Minibinder design against an alphaproteobacterial LysR-type helix-turn-helix domain

The target is an HTH lysR-type domain-containing protein from Alphaproteobacteria, and the sequence used here may be just one domain of it. The site is a mostly helical surface, rich in alanine and larger nonpolar residues, with some polar and charged side chains among them.

Target sequence: MLLMKRPIDWDDQRAFLAVLEEGSLSAAARRMGVAQPTMRARIEALERALDTTLFTRSVRGLVPTEQARALGDAARAMARASEAFVRSIGPAG

The starting design is an 86-residue minibinder that lays two helices across this site: SNEVESDEEELRALEKELKNLLVILHMLYAWFDKGLELLAEAEARGAEEAAEEIREAVEEILGEIEEKEKRAEEVAKEIEEVKKRM

This is the structural model for those sequences.
């Protein structure tokens, strides 16, 4: 039950990967088809759930923390799983 | 002395690494649990291709978990060793 106190939403996980790969909230928002404030809220929700910071701002822009970089491969794996599942329940399925 | 200051710096670095690993594991466990849920649903629906893709992803996450758990155990043991020297 310890992992259930702050459940992690699918949209927040997908937002994390988009920001990690695009390097900015605006580009990630365009990729996901949402407004930038929505993207920011999703990242903040994930950071609250993990009780950590995943991205910081520097003079060079948005920078992932060590924890964010370490989660990248797993985030990509979960994206593949989610997409495969969605395909299995769509019109073709 | 330099040795005492070095032990205190080493301890702080190890404790920070352990905290970071536990945060990473928290997310990995959540994704692993969700992945298993998706896998079970795909299998129940007979969606064999989706189930295979999901299983592969879940296995990747499990490998990350196992790697991080081993490192966390090593760090915890190192912390105890440093504390014994202090």
């Amino acid at each position: 039950m310890l992992l259930m106190k702050r459940p992690i939403d699918w949209d927040d996980q997908r937002a994390f990967l988009a920001v990690l790969e695009e390097g900015s909230l605006s580009a990630a928002a365009r990729r996901m088809g949402v407004a930038q404030p929505t993207m920011r809220a999703r990242i903040e929700a994930l950071e609250r759930a993990l009780d950590t910071t995943l991205f910081t701002r520097s003079v060079r822009g948005l920078v992932p923390t060590e924890q964010a970089r370490a989660l990248g491969d797993a985030a990509r794996a979960m994206a593949r799983a989610s997409e495969a599942f969605v395909r299995s329940i769509g019109p073709a399925g | 002395s330099n040795e005492v200051e070095s032990d205190e710096e080493e301890l702080r670095a190890l404790e920070k690494e352990l905290k970071n690993l536990l945060v990473i594991l928290h997310m990995l466990y959540a994704w692993f649990d969700k992945g298993l849920e998706l896998l079970a649903e795909a299998e129940a629906r007979g969606a064999e291709e989706a189930a295979e893709e999901i299983r592969e992803a879940v296995e990747e996450i499990l490998g990350e978990i196992e790697e991080k758990e081993k490192r966390a155990e090593e760090v915890a043991k190192e912390i105890e060793e440093v504390k014994k020297r202090m």

All structures and binding outcomes here are computed, not measured. Each trial is compared with the parent sequence, meaning the best design up to that point.

The first trial, Y29F on binder helix 1, leaves predicted binding unchanged. Neither ring makes steady contact with the target, so the lost hydroxyl has no evident role at the interface.

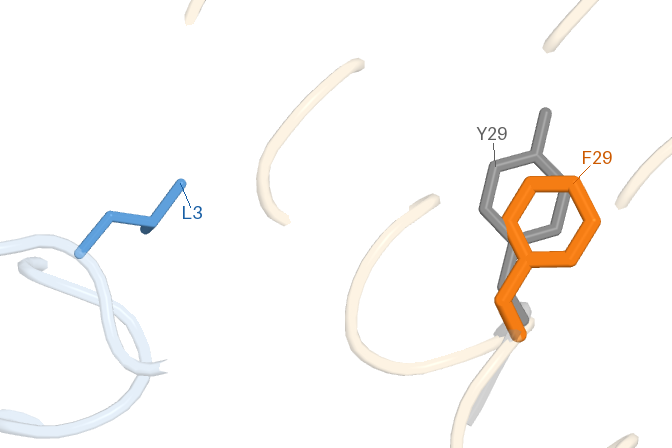
Y29F near target L3, with the old side chain in gray, the new one in orange and target residues in blue. Throughout, dashed lines are the polar contacts of just the one model drawn; the discussion ignores those that don't recur across predictions.

V23I, also on helix 1, ranks about level with the parent sequence. Valine and isoleucine both rest against target T52, and the extra carbon finds no new partner.

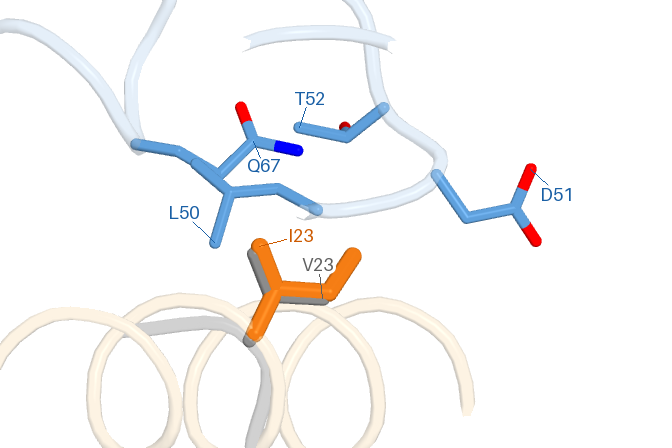
V23I with target L50, D51, T52 and Q67.

R45T is predicted to be harmless. The arginine, late in helix 1, hydrogen-bonds to the backbone of target S88 and lies against I89, whereas threonine has no lasting target contact. These peripheral interactions seem to contribute little.

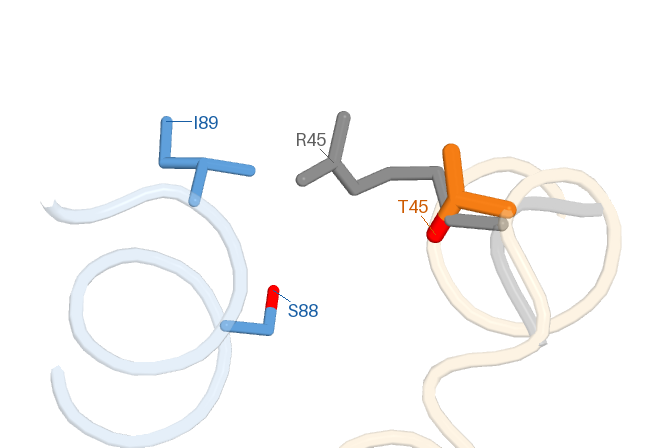
R45T with target S88 and I89.

With M27R, predicted binding is reduced. The helix 1 methionine sits among target I8, L46, L50 and L71, a nonpolar cluster well suited to its flexible, uncharged side chain. Arginine keeps only L50 and L71, although binder L38 gains contact with target A81. The likely cost is poorer packing, together with a charge placed among leucines.

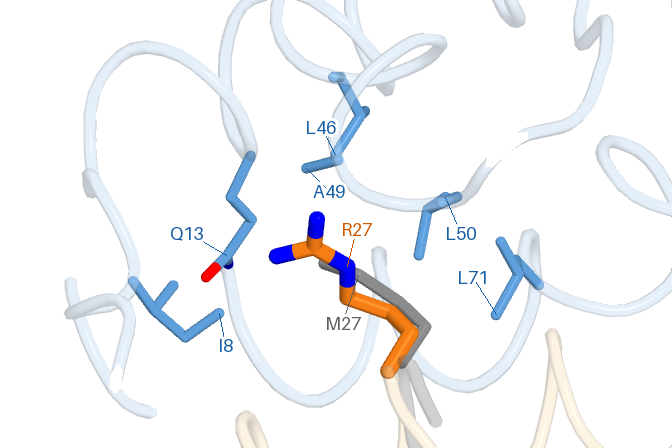
M27R with target I8, Q13, L46, A49, L50 and L71.

Next door, L28F ranks lower than the parent sequence. Leucine touches target L71, and phenylalanine keeps that contact while adding A74. The contacts alone do not explain the decline, though the rigid ring may fit this spot less comfortably.

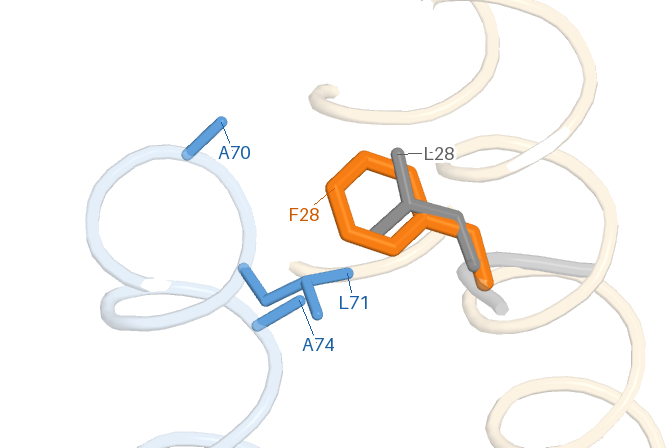
L28F with target A70, L71 and A74.

L38W makes no appreciable difference to predicted binding. On helix 1, leucine reaches only target F85, while tryptophan spreads over W10, M78, A81, S82 and F85. Elsewhere, binder M27 trades target L50 for Q13 and F16, and binder W31 gains a hydrogen bond to Q13. The broader footprint brings no net benefit, so the substitution is not kept.

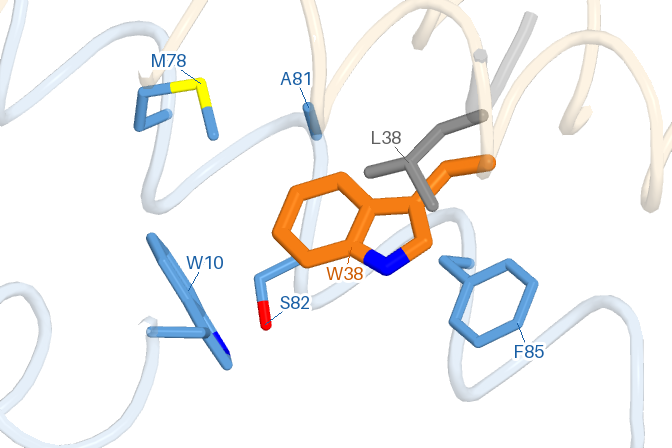
L38W with target W10, M78, A81, S82 and F85.

I24Y is expected to bind about as well as the parent sequence. The helix 1 isoleucine lies against target Q67 and A70; tyrosine lies against A70 and L71 and hydrogen-bonds to the A70 backbone. Neighboring contacts rearrange, with binder L28 losing target L71 and binder I61 losing target A74. Gains and losses may simply cancel.

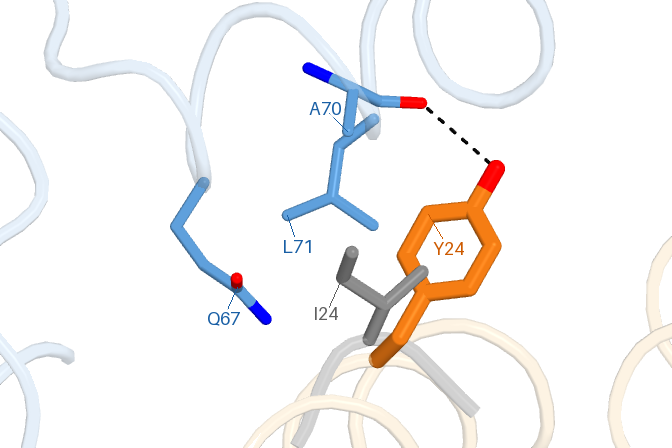
I24Y with target Q67, A70 and L71.

For N20S, predicted binding is unchanged. Serine preserves both the packing and the hydrogen bond that asparagine makes with target Q67, so a smaller polar side chain appears adequate at this helix 1 position.

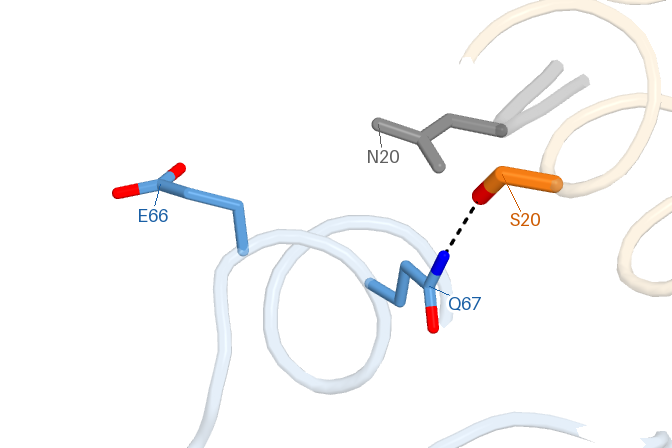
N20S with target E66 and Q67.

On binder helix 2, E53A is predicted to be harmless. Glutamate leans on target A84 and forms a salt bridge with R87, while alanine only grazes A84. Exposed salt bridges often add little because water solvates both charges well, which may be the case here.

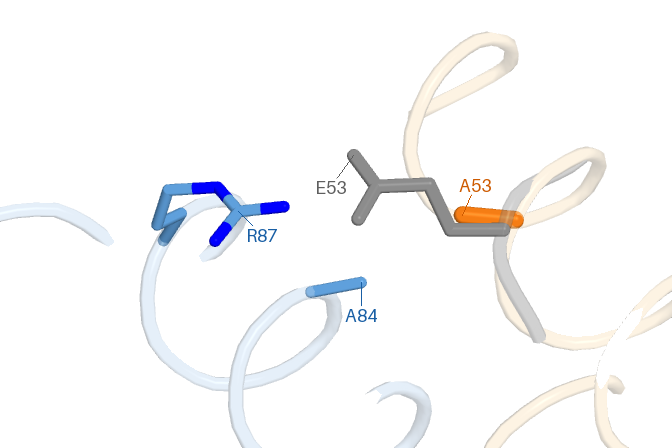
E53A with target A84 and R87.

A57E ranks much the same as the parent sequence. The helix 2 alanine touches target A77, and glutamate extends to R80 and A81, forming a salt bridge with R80. Meanwhile binder A50 loses target A84 and binder I61 loses target A74, possibly offsetting any gain from the charge pair.

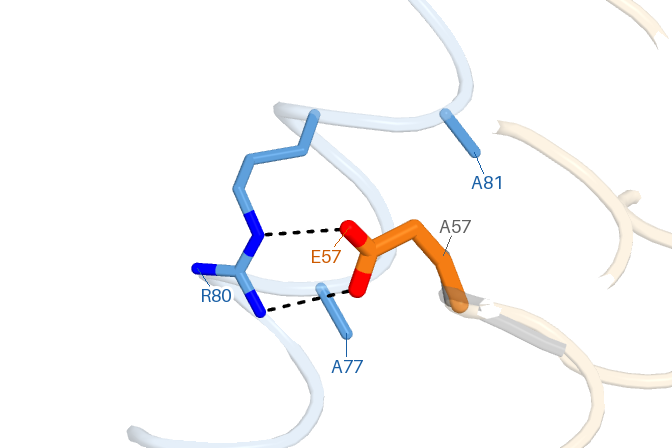
A57E with target A77, R80 and A81.

I61D is predicted to bind worse. From helix 2, isoleucine covers target A74, A77 and M78. Aspartate hardly reaches M78, and binder K34 loses its own contact with that methionine. A short, charged side chain probably leaves this nonpolar patch poorly covered.

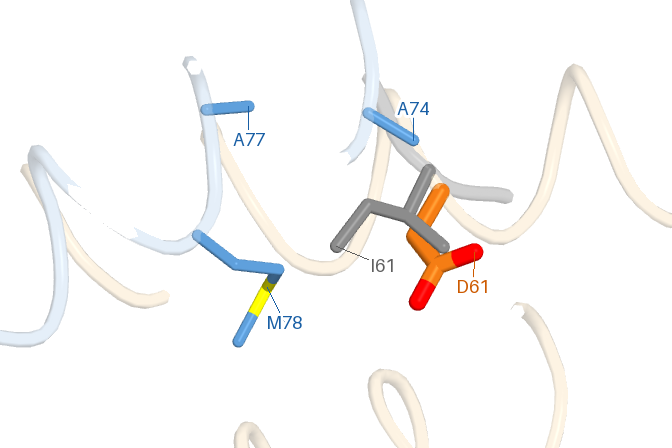
I61D with target A74, A77 and M78.

M27D ranks far lower than the parent sequence. Aspartate retains target L50 and L71 and hydrogen-bonds to T52, but gives up the methionine's contacts with I8 and L46. As with arginine, this suggests that the cluster needs nonpolar packing, and that a new hydrogen bond cannot repay the cost of burying a charge.

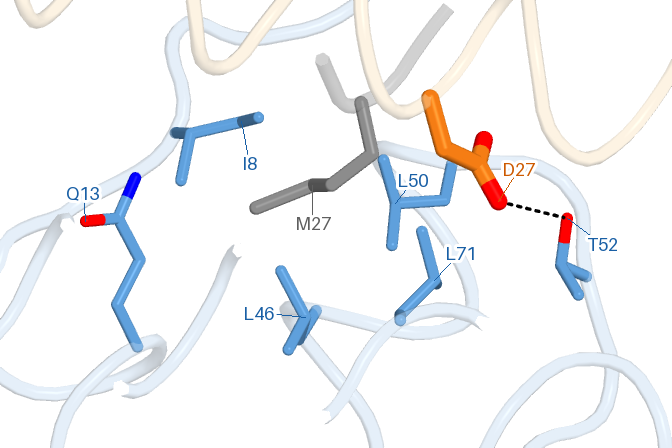
M27D with target I8, Q13, L46, L50, T52 and L71.

With I61W, predicted binding is sharply reduced. Tryptophan keeps the isoleucine's contacts with target A74, A77 and M78 and adds a hydrogen bond to the A74 backbone. Despite some gains elsewhere, binder L28, K34 and E60 lose contact with target L71, M78 and A77, respectively. The bulky ring may disturb the surrounding fit. Taken with the aspartate result, this points to a need for moderate size as well as nonpolar character.

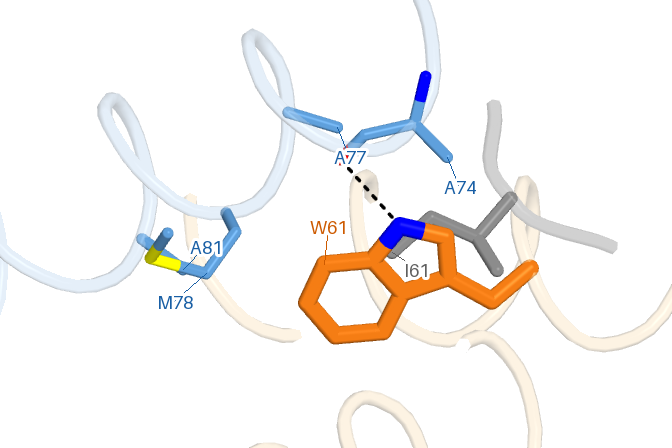
I61W with target A74, A77, M78 and A81.

L38F is expected to be a stronger binder and becomes the parent sequence. Where leucine touches only target F85, phenylalanine also reaches W10, M78, A81 and S82, a largely nonpolar surface with rings that suit an aromatic partner. Binder M27 again trades target L50 for Q13 and F16, and binder I61 loses target A74. Tryptophan reaches the same residues from position 38 without benefit, so coverage alone cannot explain the gain. The smaller, wholly nonpolar ring may settle in more easily.

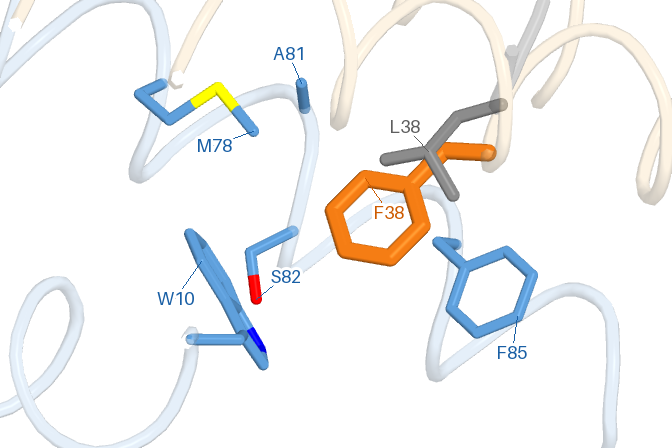
L38F with target W10, M78, A81, S82 and F85.

N20Q, made with F38 in place, leaves predicted binding where it was. Glutamine still touches target Q67 but loses the asparagine's hydrogen bond, which suggests that this bond is dispensable.

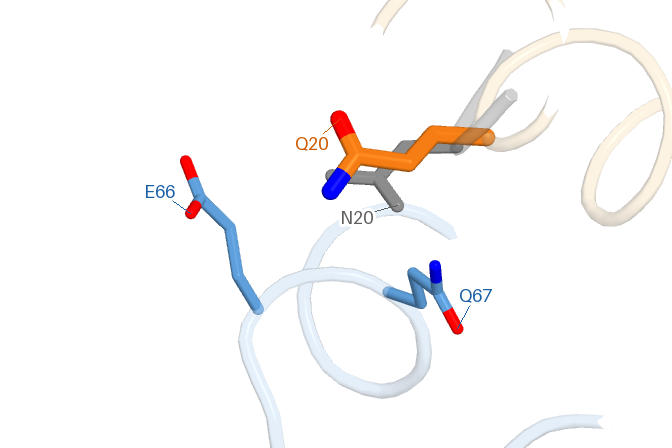
N20Q with target E66 and Q67.

With W31F, predicted binding is improved, and the substitution joins L38F in the parent sequence. The helix 1 tryptophan hydrogen-bonds to target Q13 and packs against Q13, F16, L17, L71, A74, A75 and M78. Phenylalanine gives up the hydrogen bond, L17 and L71 but keeps the rest. Around it, binder M27 picks up target I8, binder I61 regains target A74, and the backbone of binder A30 hydrogen-bonds to target Q13. The smaller ring plausibly lets its neighbors sit closer while still filling the pocket.

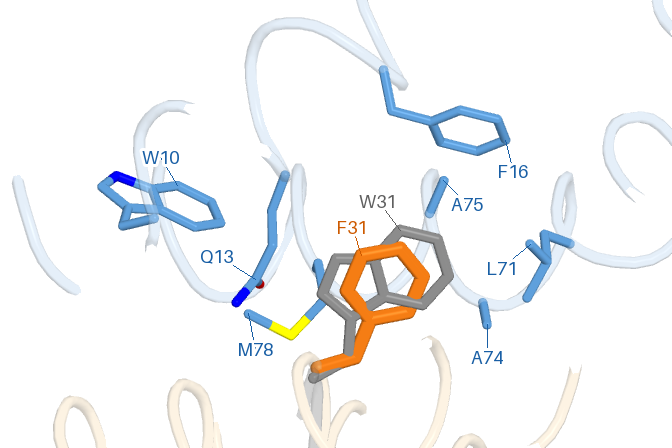
W31F with target W10, Q13, F16, L71, A74, A75 and M78.

H26N ranks alongside the parent sequence and is not kept. The helix 1 histidine rests on target I8 and L50, which asparagine only brushes, while binder K19 gains a salt bridge with target D51. Either the histidine's packing matters little or the new charge pair makes up for it.

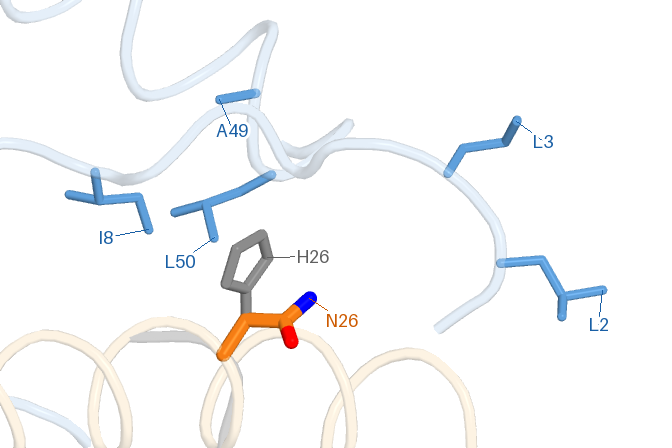
H26N with target L2, L3, I8, A49 and L50.

The best design overall is W31F+L38F, which ranks higher than the starting design and has a confidently predicted interface: SNEVESDEEELRALEKELKNLLVILHMLYAFFDKGLEFLAEAEARGAEEAAEEIREAVEEILGEIEEKEKRAEEVAKEIEEVKKRM

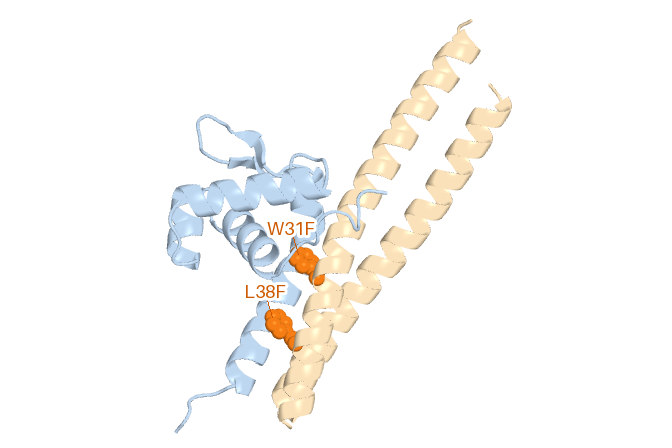
The final complex, with the target in pale blue, the binder in pale orange and the side chains that differ from the start as orange spheres.

For this target, the predictions favor a well-fitted nonpolar core. On binder helix 1, phenylalanine is preferred to tryptophan both at position 31, against target Q13, F16, A74, A75 and M78, and at position 38, against target W10, M78, A81, S82 and F85. Binder position 27 does best, among the residues tried, with methionine reaching target I8, L46 and L71, and position 28 prefers leucine to phenylalanine beside target L71. On helix 2, position 61 favors a medium-sized nonpolar side chain such as isoleucine over target A74, A77 and M78.

Binder positions 20, 23, 24, 26, 29, 45, 53 and 57 tolerate the substitutions tried, and adding or removing hydrogen bonds and salt bridges there barely moves predicted binding. The predictions argue against either charge at position 27, aspartate at 61, and large rings at 28 or 61, even when these add a contact or a hydrogen bond.